Mutating a minibinder against a Bacteroidota RES domain protein

The binder covers a patch on a RES domain-containing protein from Bacteroidota, where a short helical stretch rich in aromatic and aliphatic side chains is bordered by loops carrying both polar and greasy residues.

Target sequence: MVYRLVNAPYREDISGFGAFLFGGRWNSKGVYALYTFEHISLAALEIVVNFDRGLYSLRMNYYLLTIEVPESPGVQVQPAILKDKWVEDMEYTQFMGDQFLLHRSHLMMRVPSAIIPEESDVLLNPQHPDFKKVKITASRPYGLDNRYLDSGL

Starting 71-residue binder: MTELIELFEQLEGIYVKGLDEGFDEEEFKKVMKEIKKKIKKVTDPKLKDHFTRHLRIDKAMFKENGLIPYD

Structure prediction before any mutation:
């Protein structure tokens, strides 16, 4: 099981189109990617740390997606194979992720979390043939603490 | 396709600016018109559906935040 937090309009959407539009750490714009996390707490922390309060913060109606991923051989990116200061080099990580996503050889790539290096982000490939077996098994409202996101309440 | 992605980025910028500094209604109308025009030219039905749905959700967020009127 992997986890993802989304705004309410996207509570049934695992297409990876948001990453297609805006890019991510591990994908270039124009490349589909679905970012998920090993733990609910990691998913929440990733939103909080990466959140620009002026850019994306106005509706706090998050949903927690629980996503079942079929057993499939995956790729694990070990921290030791990454260049020094890879967290600061988006072109580097996007190049690596694009190779995984465009070659479609594996459904899943585990990468080190930029925030908690001992934990993994789980990158899923929507263009892989086995992605049709990826399912949302639960979708529920999830309350982020508004004190962090909106000091005016 | 690169142009359409850039237009959605511009739309996101208009949204954020509208919340913090002020809503540029003229730029919004221009960008919306261009997005609709270019979506019509998308030939892949699945990709066209993804762009169309994302635009609909973005418009709803503009309305819910008072940047444009409800219908």

Every structure and change in binding described here is a computed prediction, and none is a measurement.

The center of the patch is the target's F17, F20, L21 and F22, with P9, Y10, D13, K29 and Y32 around it. The binder approaches with its first and third helices. Each variant mutates the reference, the best binder so far, and is compared with it.

The first variant combines M1→W, F8→M and E9→L, and its predicted binding is much weaker. At the binder's N-terminus, W1 keeps the target's F20 and reaches G30. In the first helix, M8 still meets the target's L21, while L9 keeps F22 but gives up the salt bridge to K29. The cost cannot be assigned to any one mutation, and the starting design stays the reference.

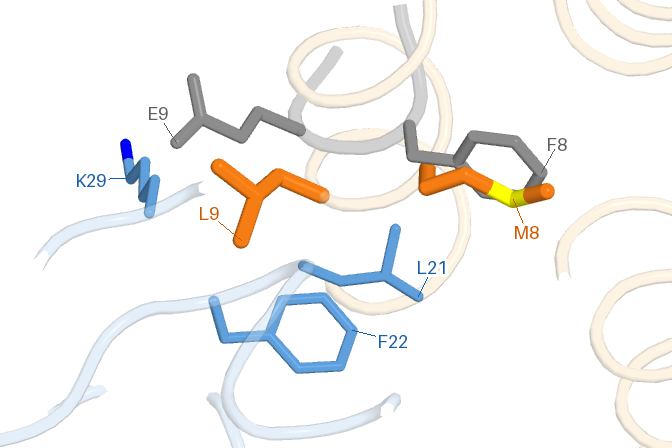
E9→L and F8→M near the target's L21, F22 and K29, with old side chains in gray, new ones in orange and target residues in blue. Throughout, dashed lines are the polar contacts of just the one model drawn; the text goes by what most predictions agree on, which may be fewer bonds.

With E9→S and L19→V, predicted affinity increases. The small serine only grazes the target's L21, F22 and K29, where glutamate packed and formed a salt bridge. Position 19, also in the first helix, has no lasting target contact either way. The contacts do not explain the gain, though they suggest the salt bridge is dispensable. This variant becomes the reference.

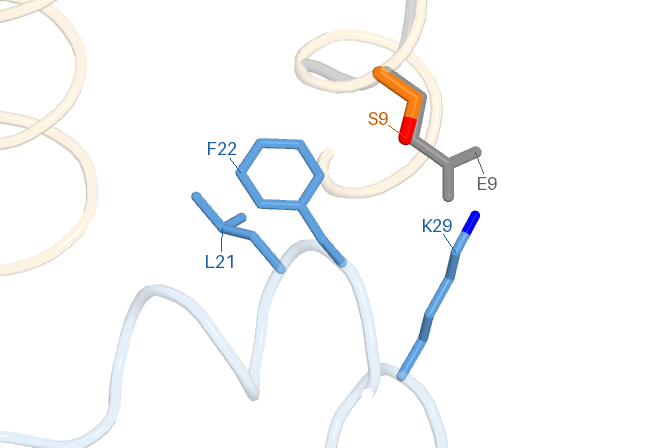
E9→S beside the target's L21, F22 and K29.

V16→D, H54→Y and M61→Q together are expected to hurt. In the first helix, aspartate loses the valine's contact with the target's L55. In the third, tyrosine keeps the histidine's partners, the target's Y10, F17 and L21, and extends to G18 and F22, while Q61 brushes N7, P9 and Y10. Wider coverage is not enough in this combination, and the reference stands.

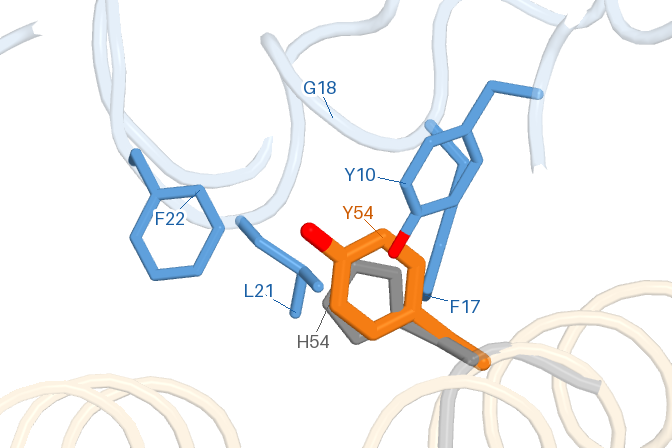
H54→Y among the target's Y10, F17, G18, L21 and F22.

Pairing H50→D with M61→Q gives a poorer predicted binder. Like histidine, D50 in the third helix lies against the target's F17 and hydrogen-bonds to Y32. Q61 gains a hydrogen bond to the target's N7 and rests on P9, and the binder shifts its pose. A carboxylate may suit these aromatic neighbors less well than a histidine ring, but the pair does not isolate that effect.

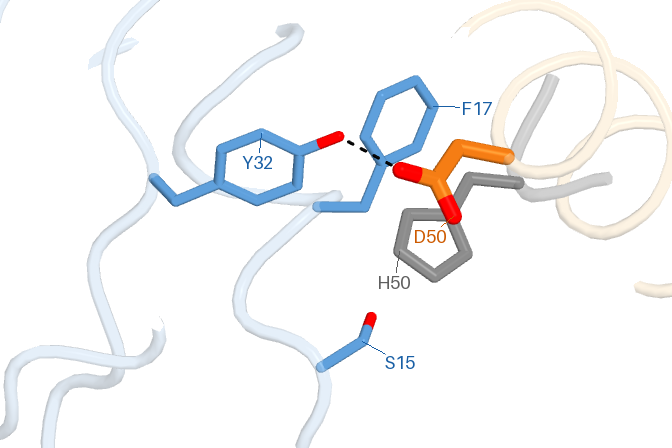
H50→D next to the target's S15, F17 and Y32.

For S9→E with D58→Y, the predicted effect is strongly negative. E9 restores the salt bridge to the target's K29, and Y58 in the third helix meets F22, whereas aspartate lay near Y10. The pose moves, and the binder's I5 loses the target's F20 and K29. The new contacts may come at the expense of how the first helix is seated.

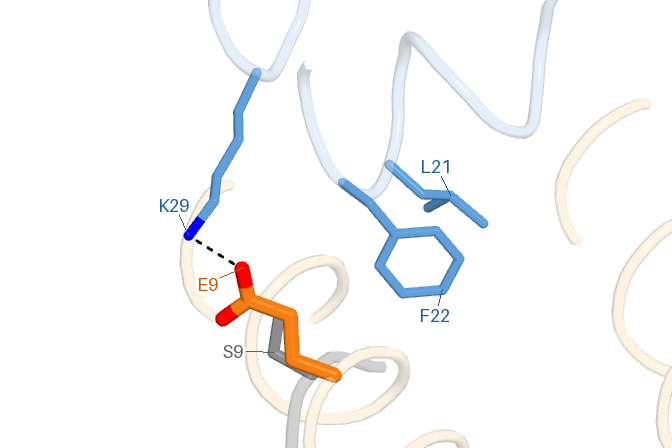
S9→E with the target's L21, F22 and K29.

Three first-helix mutations, F8→L, Y15→R and V16→H, lower predicted affinity sharply. L8 stays on the target's L21, but R15 only skims S57 and L58, and H16 trades packing on L55 for a glancing contact with S57. The binder's I5 again loses F20 and K29. Despite some gains along the third helix, the first seems less well anchored with these smaller or more polar side chains.

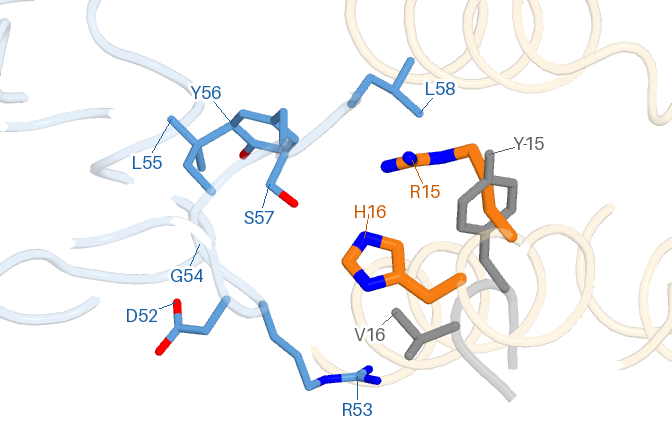
V16→H and Y15→R along the target's loop from D52 to L58.

H54→Y and M61→Q, this time with V16 intact, make a much poorer predicted binder. Y54 again spreads across the target's Y10, F17, G18, L21 and F22, and the binder's D58 gains a hydrogen bond to Y10. Q61 finds no stable partner. The contacts offer no reason for the loss, but V16→D is evidently not required for this pair to fare badly.

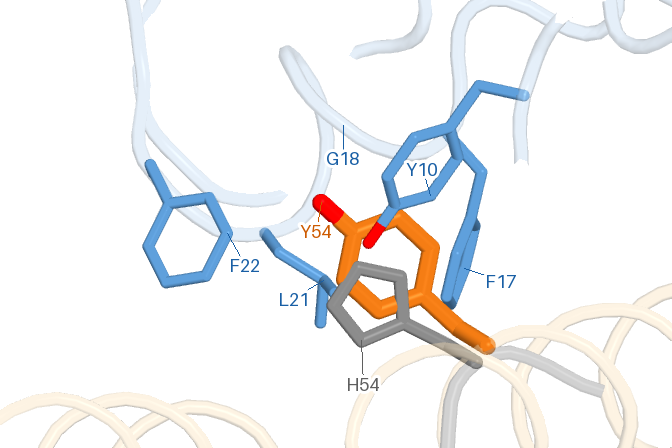
H54→Y facing the target's Y10, F17, G18, L21 and F22.

Predicted binding is weaker with I5→M and E6→K in the first helix. Methionine retains the target's F20 and K29 but lets go of L21. K6 loses the glutamate's faint contact with the target's K29 and brings a like charge into its vicinity. Poorer packing or charge repulsion could outweigh the contacts gained by the binder's F8, Y15 and V16.

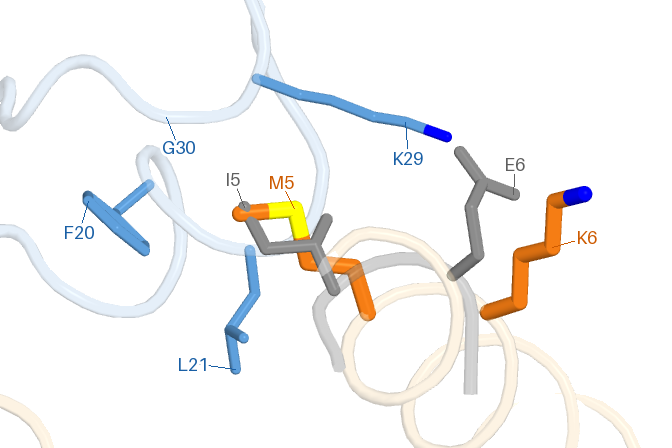
I5→M and E6→K by the target's F20, L21, K29 and G30.

L47→I with I57→V is expected to hurt badly, and the model can no longer place the binder reliably. In the reference, these third-helix residues cover the target's F20 and its P9 and Y10, respectively. The mutations look mild, but one adds a branch near the backbone and the other shortens the side chain, which may loosen packing at both sites.

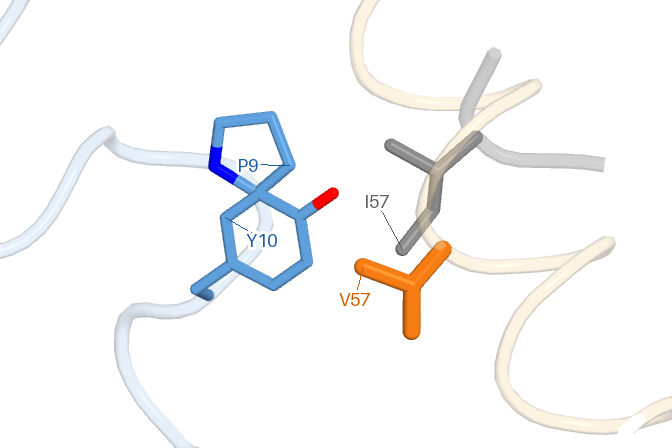
I57→V at the target's P9 and Y10.

Predicted affinity decreases with I5→L and D58→K. Leucine touches the same target residues as isoleucine, F20, L21 and K29, and lysine is as marginal at Y10 as aspartate was. Side-chain shape or the reversed charge could matter, but the contacts do not say which.

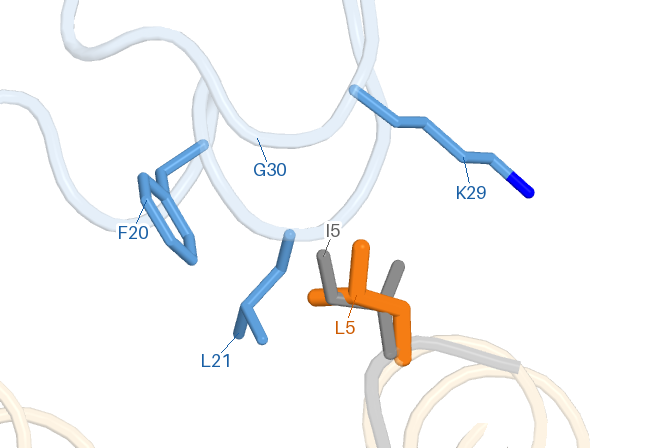
I5→L against the target's F20, L21, K29 and G30.

The variant carrying F51→Y and D58→N has far weaker predicted binding. Y51 in the third helix remains on the target's F17 and L21, and N58 hydrogen-bonds to Y10, while the binder's M1 leaves F20. One possibility is that the added hydroxyl is costly to bury among nonpolar neighbors.

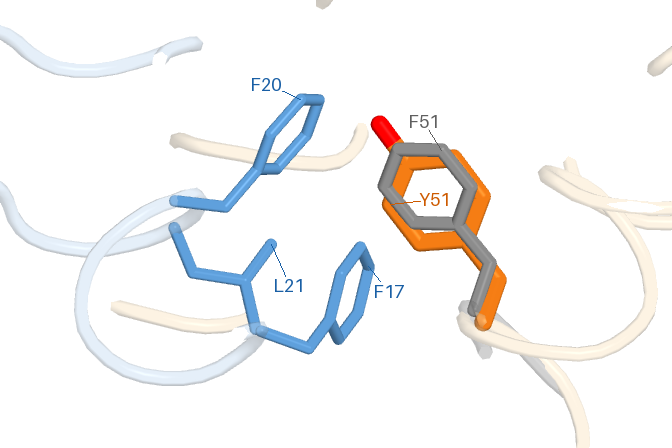
F51→Y near the target's F17, F20 and L21.

E6→W, F8→W and H50→V have a large negative predicted effect, leaving no trustworthy binding pose. Bulky indoles replace a glutamate near the target's K29 and a phenylalanine on L21, and valine cannot make the histidine's hydrogen bond to Y32. Crowding and the loss of that bond are both plausible causes.

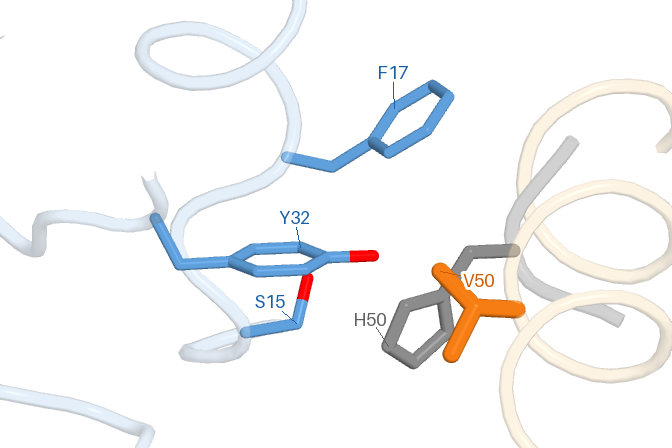
H50→V by the target's S15, F17 and Y32.

Combining M1→L, H50→T and H54→L also yields a much poorer predicted binder, with an uncertain placement. Previously M1 covered the target's F20, H50 met F17 and Y32, and H54 met Y10, F17 and L21. Removing both histidine rings may take away flat surfaces that suit this aromatic patch.

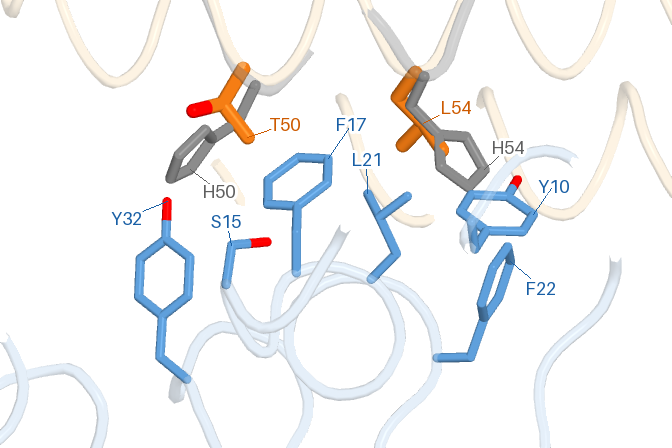
H54→L and H50→T laid onto the earlier design's pose, with the target's Y10, F17, L21, F22 and Y32.

With E6→W and E12→A, predicted affinity drops steeply and no dependable pose emerges. Alanine removes most of the first-helix side chain that lay against the target's F22. Both variants containing W6 lose their pose, so the tryptophan is also suspect, though it is never tested alone.

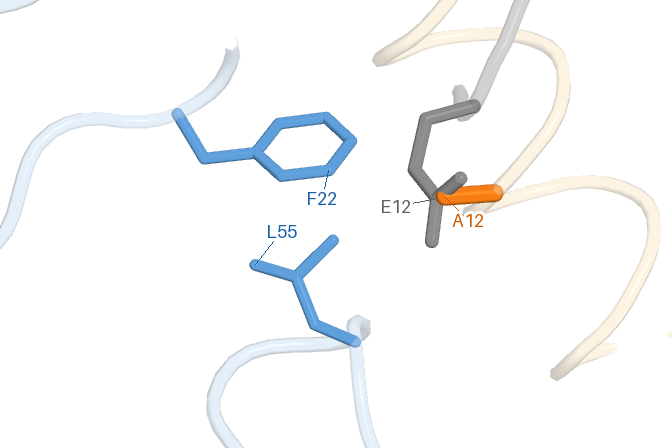
E12→A near the target's F22 and L55.

I5→V, E12→W and Y15→A are expected to hurt greatly. The shorter V5 keeps the target's L21 and K29 but no longer reaches F20. W12 stays on the target's F22, and A15, like the tyrosine, has no persistent partner. Uncovering part of F20 may contribute, and new contacts from the binder's F8, D58 and M61 do not compensate. The reference is still the E9→S, L19→V design.

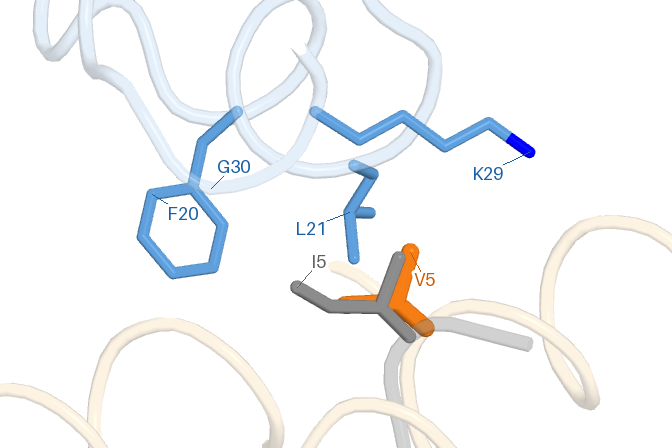
I5→V with the target's F20, L21, K29 and G30.

D20→N, H54→Y and I57→L give much stronger predicted binding. N20 in the first helix just brushes the target's G54. The binder's Y54 spans the target's Y10, F17, G18, L21 and F22, and L57 keeps Y10 while moving from P9 to D13. The binder's V16 gains the target's G54, L47 gains F17 and D58 hydrogen-bonds to Y10, although I5 loses K29. Tyrosine had the same partners in the earlier variants that fared poorly, so its value seems to depend on context, perhaps having L57 nearby or retaining M61. This variant becomes the reference.

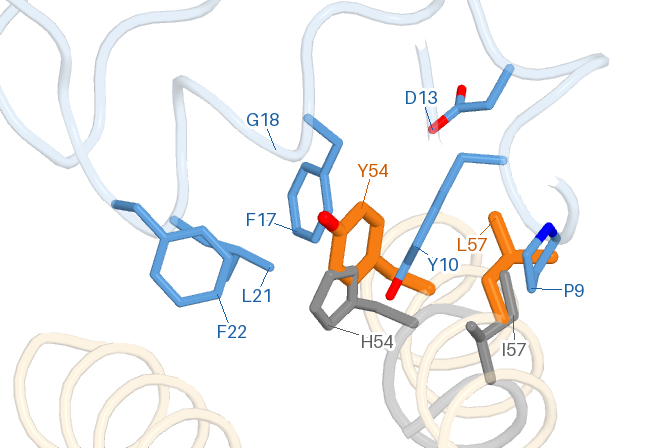
H54→Y and I57→L over the target's P9, Y10, D13, F17, G18, L21 and F22.

The predicted effect of Y15→D with F51→K is severely negative, and the pose becomes unreliable. In the new reference, Y15 rests on the target's L55 and M60, and F51 on F17 and L21. Both mutations put a charge where an aromatic ring met hydrophobic surface, which probably carries a high cost in shedding water.

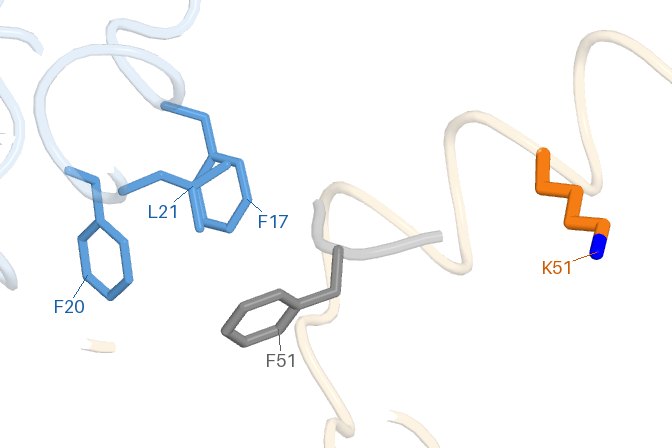
F51→K laid onto the earlier design's pose, with the target's F17, F20 and L21.

E12→Q with Y15→F makes a better predicted binder. Glutamine keeps the target's F22 and L55 without the glutamate's charge. Phenylalanine keeps M60, though not L55, and the binder's I5 regains K29. Dropping a charge and a hydroxyl beside greasy residues may account for the gain. Both mutations are carried into the new reference.

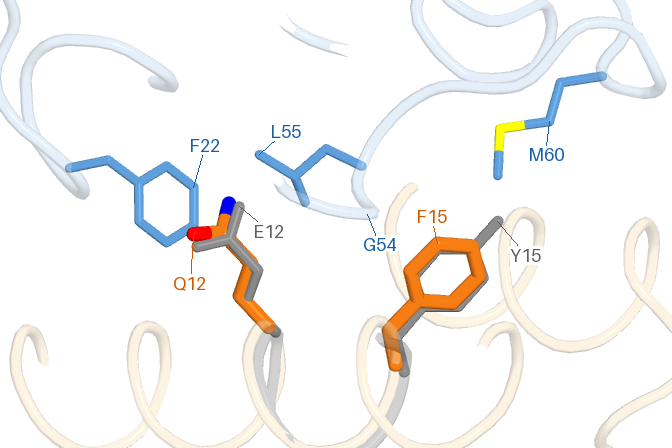
E12→Q and Y15→F beside the target's F22, G54, L55 and M60.

Predicted affinity decreases with Q12→H, H50→Q and R53→K. H12 preserves contact with the target's F22 and L55, and Q50 keeps both F17 and the hydrogen bond to Y32. K53 in the third helix loses the arginine's slight contact with the target's E12, and the binder's L57 leaves D13. These small differences do not clearly explain the decline, and the reference stands.

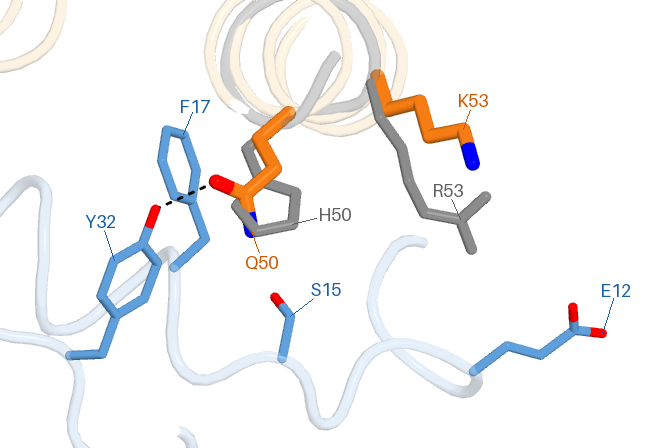
H50→Q and R53→K with the target's E12, S15, F17 and Y32.

The best design overall carries E9→S, E12→Q, Y15→F, L19→V, D20→N, H54→Y and I57→L. Its predicted binding is much stronger than the starting design's, and its interface is modelled with confidence.

Final binder: MTELIELFSQLQGIFVKGVNEGFDEEEFKKVMKEIKKKIKKVTDPKLKDHFTRYLRLDKAMFKENGLIPYD

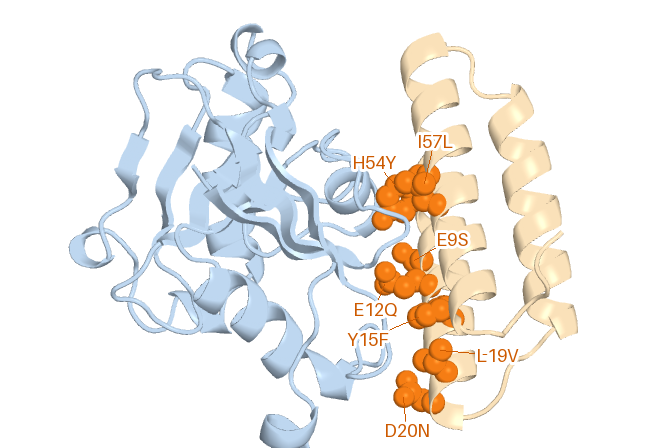
The final complex, with the target in pale blue, the binder in pale orange and side chains that differ from the start as orange spheres.

The predictions favor a binder that covers the target's F17, F20, L21 and F22 with well-fitted hydrophobic side chains: M1, I5 and F8 at the N-terminal end, and L47 and F51 in the third helix. Tyrosine at binder position 54 bridges this patch and the target's Y10, and is favored in the company of L57 and N20. Histidine is preferred at 50, where it combines a ring against the target's F17 with a hydrogen bond to Y32.

Around that core, the predictions favor neutral Q12 and nonpolar F15 and V16 toward the target's F22, L55 and M60, and a small serine at 9. L57, D58 and M61 hold the target's Y10, with D58 supplying a hydrogen bond. They disfavor variants with charged residues at 15, 16 or 51, tryptophan at 6, glutamine at 61, or a replacement for I5. Because mutations always come in groups, these preferences belong to combinations, and an added salt bridge or hydrogen bond does not by itself signal stronger predicted binding.